A phenylalanine on a β-strand sits amid the site considered here, on the ATP synthase epsilon chain from Planctomycetota. A 76-residue minibinder meets the site with two helices. All structures and binding effects described here come from computation rather than measurement, and may be mistaken.

Target sequence: MGPPRADRLGVPAERSRRAPVSTFRCAIVTPTEQVLDEDVTEVEFPQWDGQRGLLKSAAPFVGRLGVGLLRIRTSSNGDKEFLLNGGFAELHDDKLVLLADEIMARDALDAVEAKKRLDAAIEALTQAGIHDLEARDRLDRERQVATAAVALSSNG

Starting binder: SSERRRKVIRRTGALNNLLPEILEEALEKLSYEKAHKIGYQLIVNKERLEVEPPVDPDAEVEVEIDEDGEVEVEVV

Structure prediction before any mutation:
Amino acid sequence: MGPPRADRLGVPAERSRRAPVSTFRCAIVTPTEQVLDEDVTEVEFPQWDGQRGLLKSAAPFVGRLGVGLLRIRTSSNGDKEFLLNGGFAELHDDKLVLLADEIMARDALDAVEAKKRLDAAIEALTQAGIHDLEARDRLDRERQVATAAVALSSNG
Amino acid sequence: SSERRRKVIRRTGALNNLLPEILEEALEKLSYEKAHKIGYQLIVNKERLEVEPPVDPDAEVEVEIDEDGEVEVEVV
Repeated sequence: MGPPRADRLGVPAERSRRAPVSTFRCAIVTPTEQVLDEDVTEVEFPQWDGQRGLLKSAAPFVGRLGVGLLRIRTSSNGDKEFLLNGGFAELHDDKLVLLADEIMARDALDAVEAKKRLDAAIEALTQAGIHDLEARDRLDRERQVATAAVALSSNG
Repeated sequence: SSERRRKVIRRTGALNNLLPEILEEALEKLSYEKAHKIGYQLIVNKERLEVEPPVDPDAEVEVEIDEDGEVEVEVV
């Protein structure tokens, strides 16, 4: 084994391909309680135009939350997943706060209750007047939440 | 008169720069319920100003919040 080939074959012990992963603080609150307050490496949350992911050093912002999967990769407590239904997000000084209107841990979702919720939402939309735009928006939001609940509970 | 609520948060600046600071202060000083109420009012004002922006694109706003979480936003 010649010296130049030792470089290719004698690769040093694998260097850490991971520097210590950069973390930022993430808190989730509802109007009544704090659901989470931990150091995290990544947060994915729904917005009006799709799923958004955040890593450390994202620019400050405030924006509305949508409906769907909230996924949080904590630095020391594994991944946590929630059904998120509305609210808003605030990012300041590398601290993300999600002010959720409703939130439920994914593993707390019940498939039977989710399907019942979806059926009720579809029936309500079937019966809503086409000119009551506020009611239709609210009912469509409920259908979206129930649809997400069915999807998230079906893998449980 | 004593019927008006005392203002507990007052900030001036560009609205998008102020919103995160105001919400963090509300979470520290007030209840979660009031911080939620404040947050929605701030977002509504942000959206209103995006639809009808001030003539000066660098115009600042003054944000005042009373102890009940009622928000006032005025372009200054």

That phenylalanine, target F88, touches L23 on the binder's first helix and Y40 and I43 on its second. Each mutant is made from, and compared with, the working design, meaning the best one so far.

After A35I, the binder is predicted to show a large loss in affinity. A35, on the second helix, only grazes target F88 and L99, and the mutant has no reliable docked structure. A branched side chain may be too bulky for this gap.

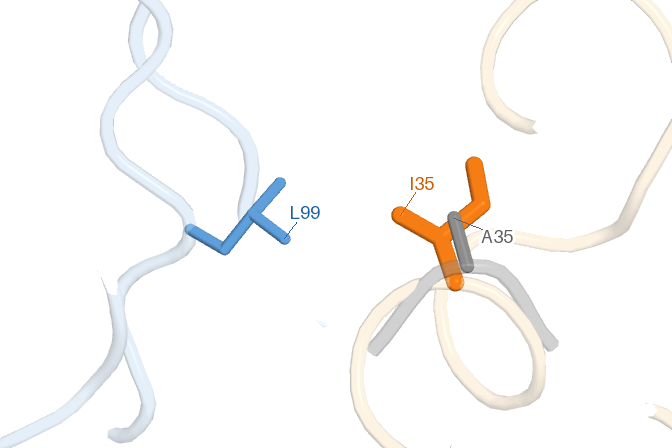
A35I beside target L99, with the old side chain gray, the new one orange and target residues blue. These views use one predicted model apiece and draw its polar contacts as dashes; some don't hold up in repeat predictions, and the text doesn't count them.

With P20K/H36L/G39K in place, the modelled binder appears to underperform badly. Binder P20 rests on target V62, E90 and H92, G39 lies just off target F88, and H36 fits among target V29, T30, P31, L99 and A100, hydrogen bonding to the backbone of the last two. No dependable arrangement emerges, and blame cannot be apportioned.

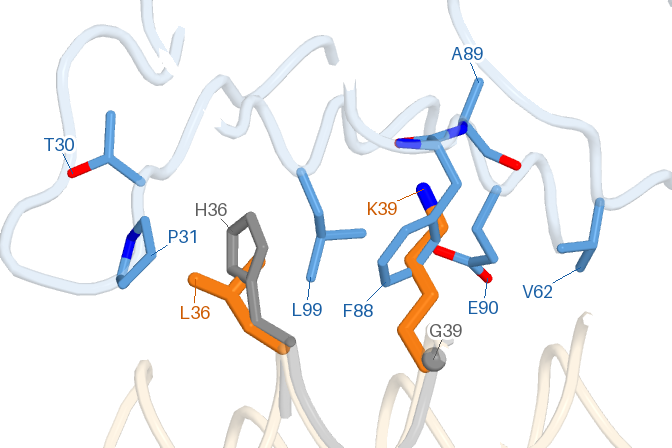
H36L and G39K overlaid on the earlier pose, near target P31, F88 and L99.

Swapping in L23K is expected to leave a much weaker binder. The leucine lies against target F88 and E90, whereas the lysine mutant cannot be placed with confidence. Pairing with the glutamate might seem attractive, but partly burying a charge beside the aromatic ring probably costs more.

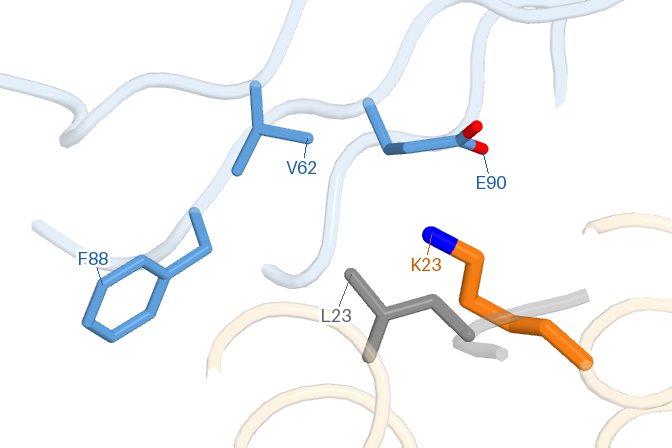
L23K with target V62, F88 and E90.

The E47K mutant's predicted affinity is far lower than the working design's. Binder E47, on the second helix, forms a salt bridge with target R64. Lysine would set two positive charges together, a plausible reason why no convincing complex results.

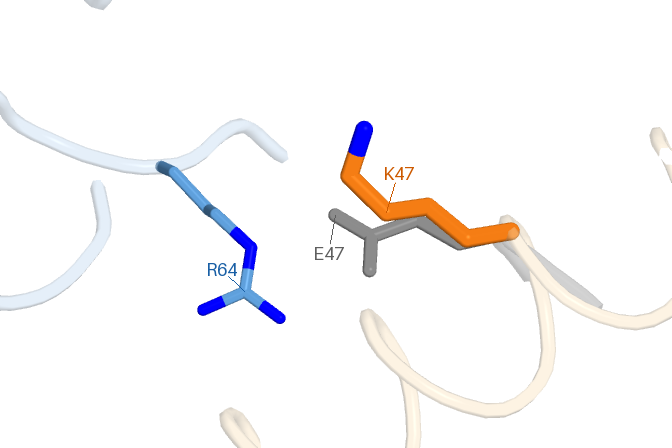
E47K overlaid on the earlier pose, beside target R64.

For E24N/A35F/E47A, the computed outcome is strongly negative for binding. Asparagine removes a charge close to target E90, though the original E24 also hydrogen bonds to target H92. The other swaps enlarge position 35 and remove the partner of target R64, and either could contribute to the uncertain docking.

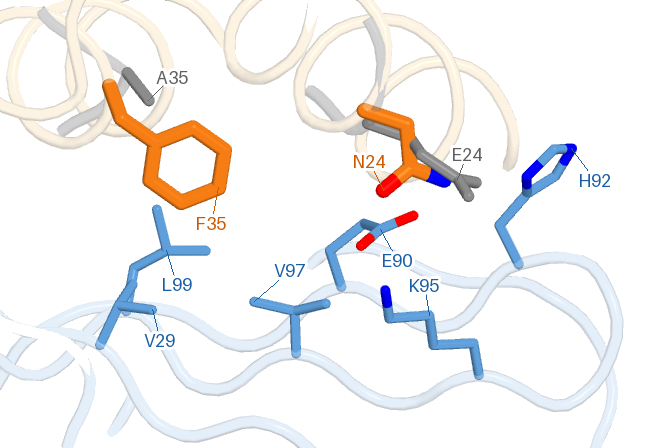
E24N and A35F overlaid on the earlier pose, near target E90, H92 and L99.

After Y40K, predicted affinity falls steeply. The tyrosine covers target G87, F88 and D101, hydrogen bonding to the G87 backbone and to D101. Lysine keeps the F88 contact and forms a salt bridge with D101, but loses G87. Binder E24 also loses its bond to target H92, and binder I43 its contact with target R64. One ion pair apparently cannot replace a ring that both packs and hydrogen bonds.

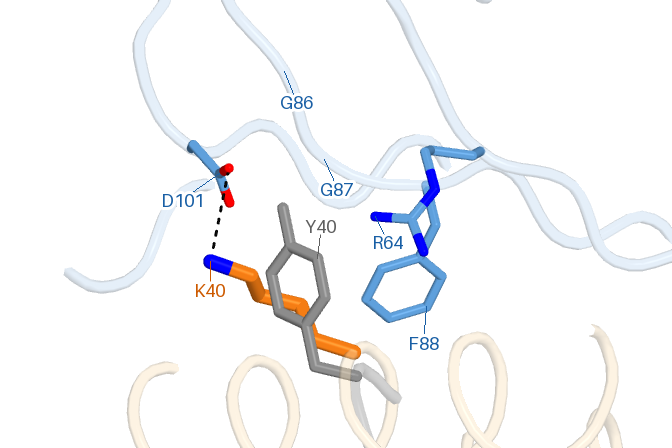
Y40K with target G87, F88 and D101.

With E21A in place, the binder appears roughly to match the working design in the prediction. Either side chain at this first-helix position only brushes target H92, so little seems at stake. E21 is retained.

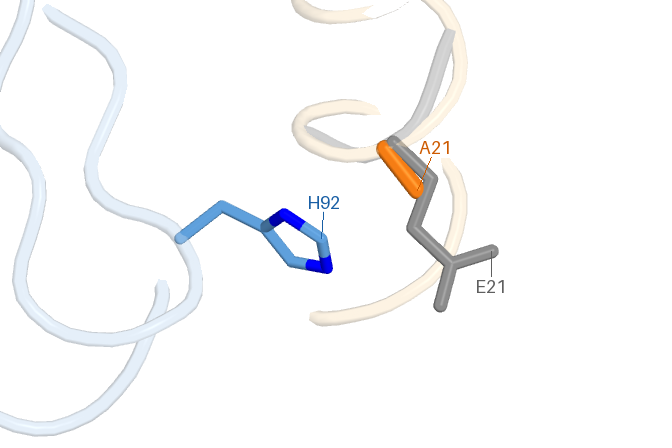
E21A beside target H92.

Swapping in H36M is predicted to weaken binding greatly. The histidine's packing and backbone hydrogen bonds give way to a complex too uncertain to interpret. A flexible chain may fill the space between target P31 and L99 less well than a flat ring.

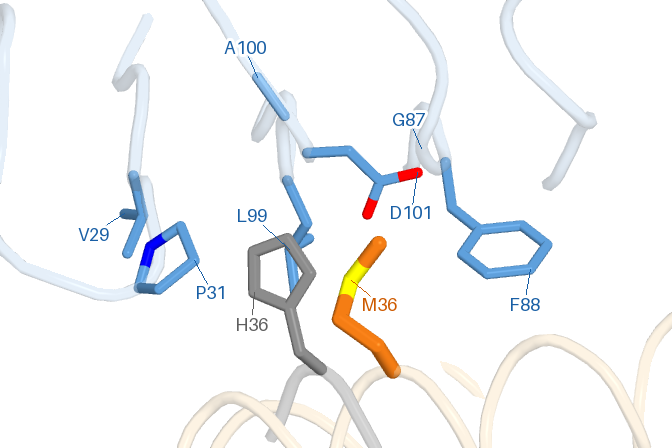
H36M among target V29, P31, L99 and A100.

The modelled affinity of L19F/L23M/E47R is much lower. The two leucines originally contact target V62 and F88, respectively, and the mutant finds no trustworthy placement. Arginine facing target R64 is a likely liability, although the reshaped hydrophobic side chains may also contribute.

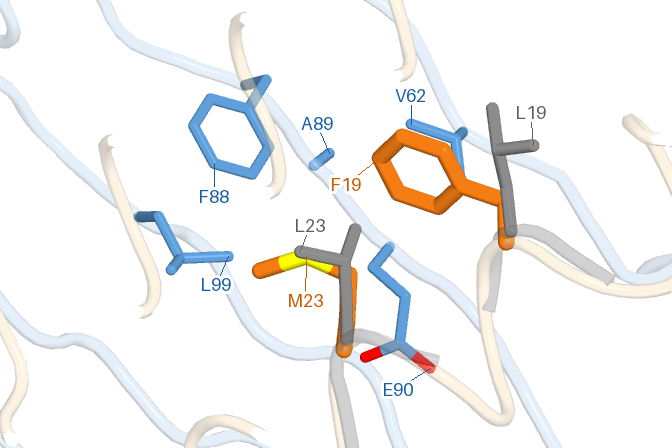
L23M and L19F overlaid on the earlier pose, near target V62, F88 and E90.

For E21D/L23M/Y32K, the computed effect on binding is heavily unfavorable. Binder Y32, on the second helix, spreads over target V29, P31, E33 and Q34. Its replacement comes with a change against target F88 and another at the fringe, and the unresolved docking does not distinguish among them.

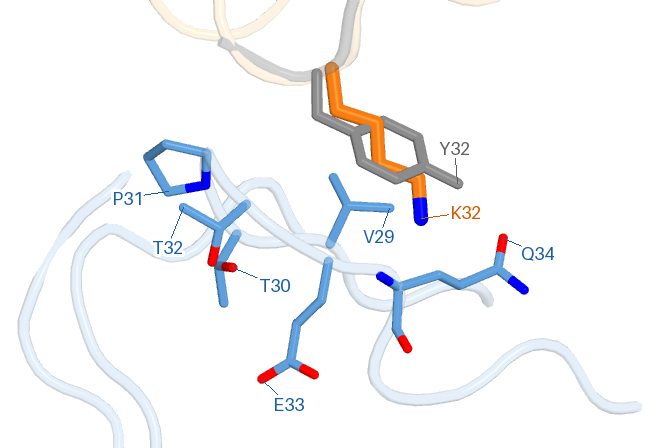
Y32K overlaid on the earlier pose, near target V29, P31, E33 and Q34.

After L27I/Y32L/H36V, the binder is expected to lose much of its affinity. Binder L27 touches target V97, while the two rings share target V29 and P31. Smaller aliphatic groups in place of both rings may leave that patch poorly covered, but there is no reliable structure to confirm this.

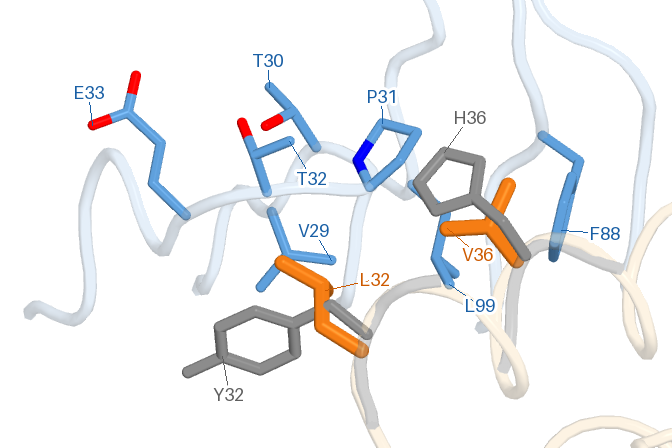
H36V and Y32L overlaid on the earlier pose, near target V29, P31 and L99.

With H36F in place, the binder is predicted to outbind the working design. Phenylalanine keeps the contacts with target V29, T30, P31, L99 and A100 while giving up both backbone hydrogen bonds. A flat, nonpolar ring seems to suit these mostly hydrophobic surroundings well enough to repay that loss. This mutant becomes the working design.

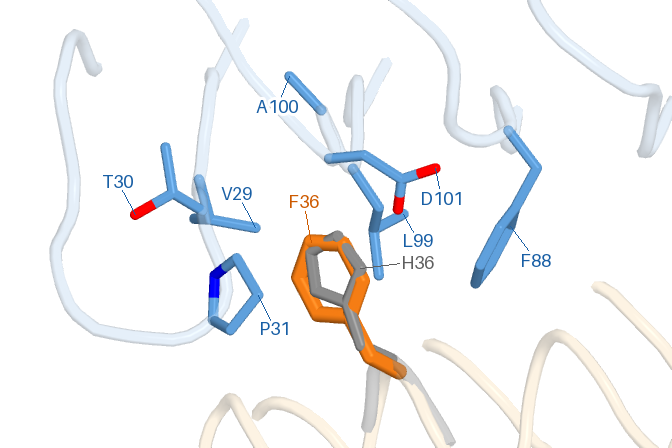
H36F among target V29, T30, P31, L99 and A100.

Swapping in E21L/L23V/L27D leaves a far weaker binder in the model. Binder E21 now rests on target H92, L23 on target V62, F88 and E90, and L27 lightly on target V29, V97 and L99. None of the replacements holds a steady contact. Binder P20 also leaves target V62 and E90, and new contacts from binder L19 and K46 do not compensate. A shorter side chain at 23 and a charge at 27 may together loosen the first helix.

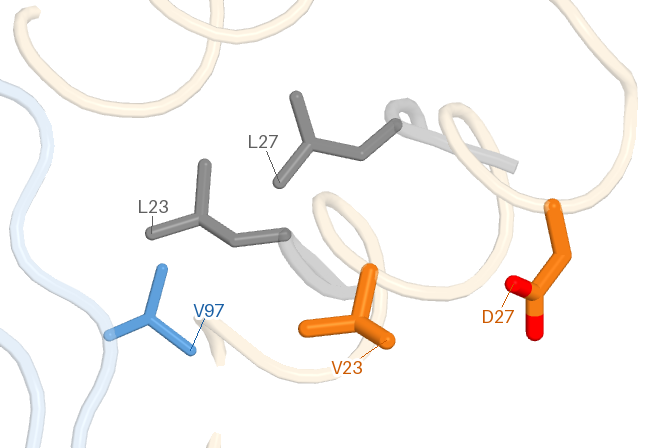
L23V and L27D near target V97, with the old binder overlaid on the new pose.

The P20A/L23I/Y32N mutant's predicted affinity is higher. Alanine keeps target E90 and H92 but releases V62, and isoleucine stays on target F88 while exchanging V62 and E90 for L99. Asparagine trades the tyrosine's broad packing for hydrogen bonds to the backbone of target T30 and E33, still touching P31. Binder N16 newly reaches target F61, and binder N17 target P60 and H92, suggesting that the first helix settles differently. No swap can be credited alone, and all three are carried forward.

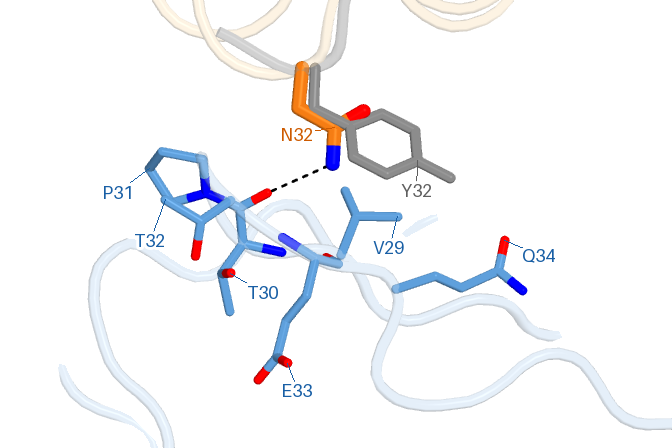
Y32N with target T30, P31 and E33.

For E21Q, the computed outcome is essentially flat for binding. Glutamine lies against target H92 as glutamate does, so the charge appears dispensable. The working design is unchanged.

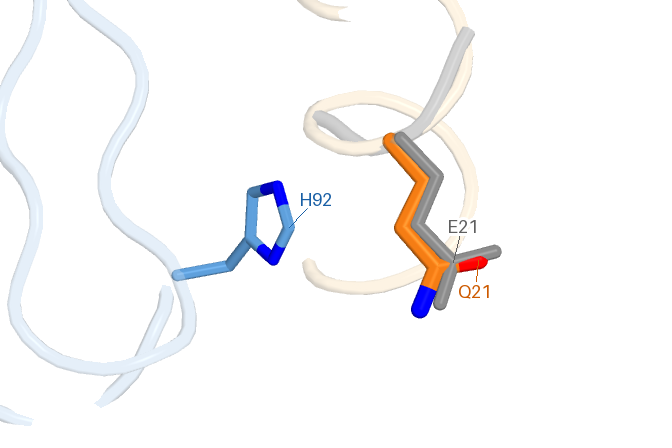
E21Q beside target H92.

After V44A, the binder shows near parity in predicted affinity. Both residues make only glancing contact with target R64 from the second helix, consistent with a peripheral role. V44 stays.

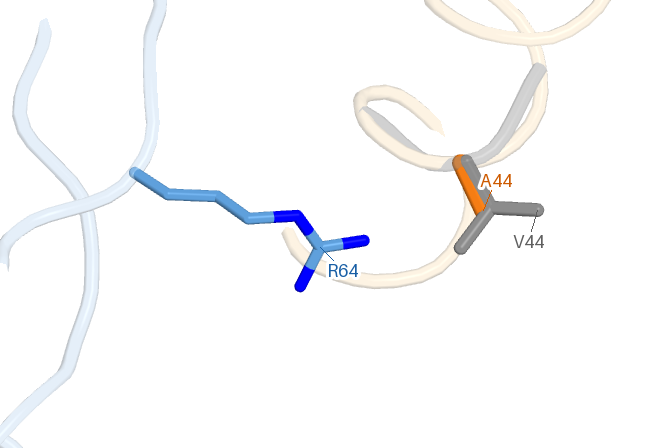
V44A beside target R64.

With E24H/F36E/G39M in place, the modelled binder falls far short of the working design. It docks differently, with H24 bonding to target D101, away from E90, and M39 lying on target V62 and F88. Of the phenylalanine's partners, E36 keeps only target F88. A charge in the hydrophobic patch and added bulk at 39 could each drive the shift.

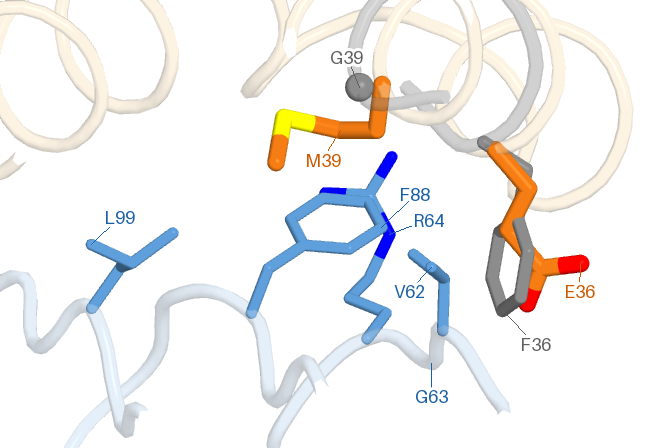
F36E and G39M near target V62, F88 and L99, with the old binder overlaid on the new pose.

Swapping in E33D/K46M/E47D is expected to give a weaker binder. Binder D33 nearly loses target P31, methionine cannot make the lysine's hydrogen bond to the backbone of target V62, and D47 forms no salt bridge with target R64. Binder F36 also slips off target F88. The aspartates preserve charge but seem to lack reach, though the individual costs are unknown.

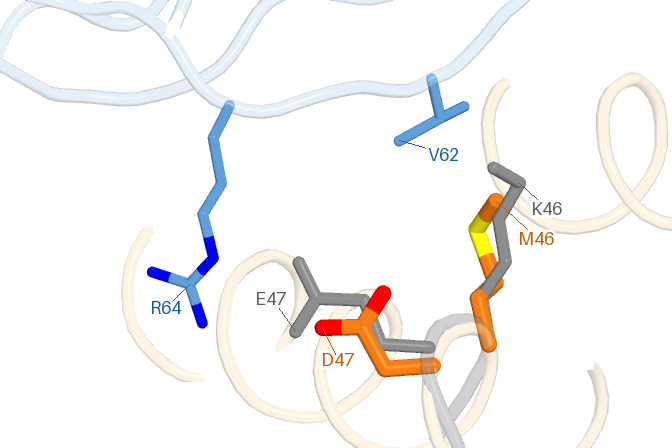
E47D and K46M with target V62 and R64.

The predicted affinity of A20D/N32Y/F36Y is far lower, and its docking is unreliable. Aspartate would bring a like charge toward target E90, Y32 gives up the asparagine's backbone bonds, and Y36 adds a hydroxyl to a largely nonpolar patch. Since earlier designs accommodate Y32, the other swaps are likelier culprits, but neither is isolated.

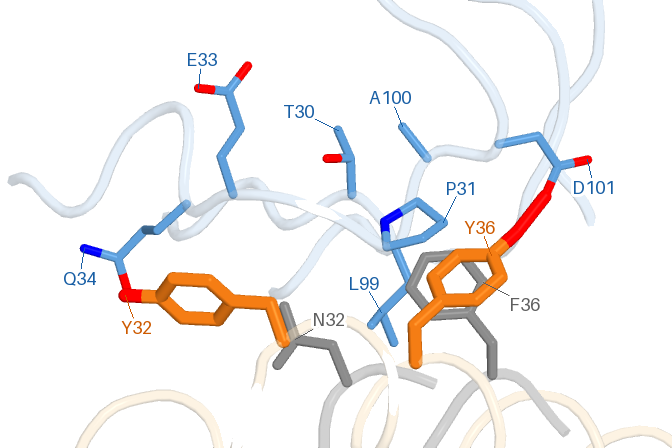
F36Y and N32Y near target T30, P31, L99 and A100.

The best design overall carries P20A/L23I/Y32N/H36F. It is predicted to bind far better than the starting design, with a confidently modelled interface.

Final binder: SSERRRKVIRRTGALNNLLAEIIEEALEKLSNEKAFKIGYQLIVNKERLEVEPPVDPDAEVEVEIDEDGEVEVEVV

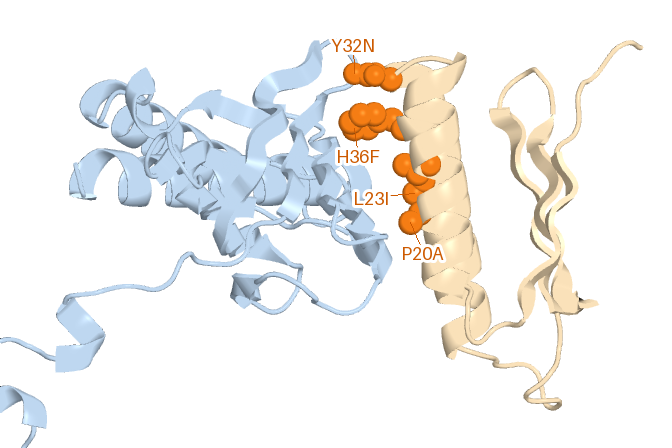
The final complex, target pale blue and binder pale orange, with side chains that differ from the start as orange spheres.

The predictions favor a hydrophobic center on this target. Binder position 36 does best with phenylalanine against target V29, P31, L99 and A100, while I23 and I43 flank target F88 and L27 meets target L99. Position 40 favors tyrosine, which packs on target F88 and hydrogen bonds to target G87 and D101.

Around that center, the favored design uses polar side chains of suitable reach: E47 for target R64, K46 and N16 for the backbone of target V62, and N32 for that of target T30 and E33. Alanine at 20 and the residues at 23 and 32 are supported only as a set, while positions 21 and 44 tolerate the single swaps tried. The predictions argue against charge at 23, a positive residue facing target R64, methionine at 36 and bulk at 35, and, less directly, against charge at 27 or 36 and bulk at 39.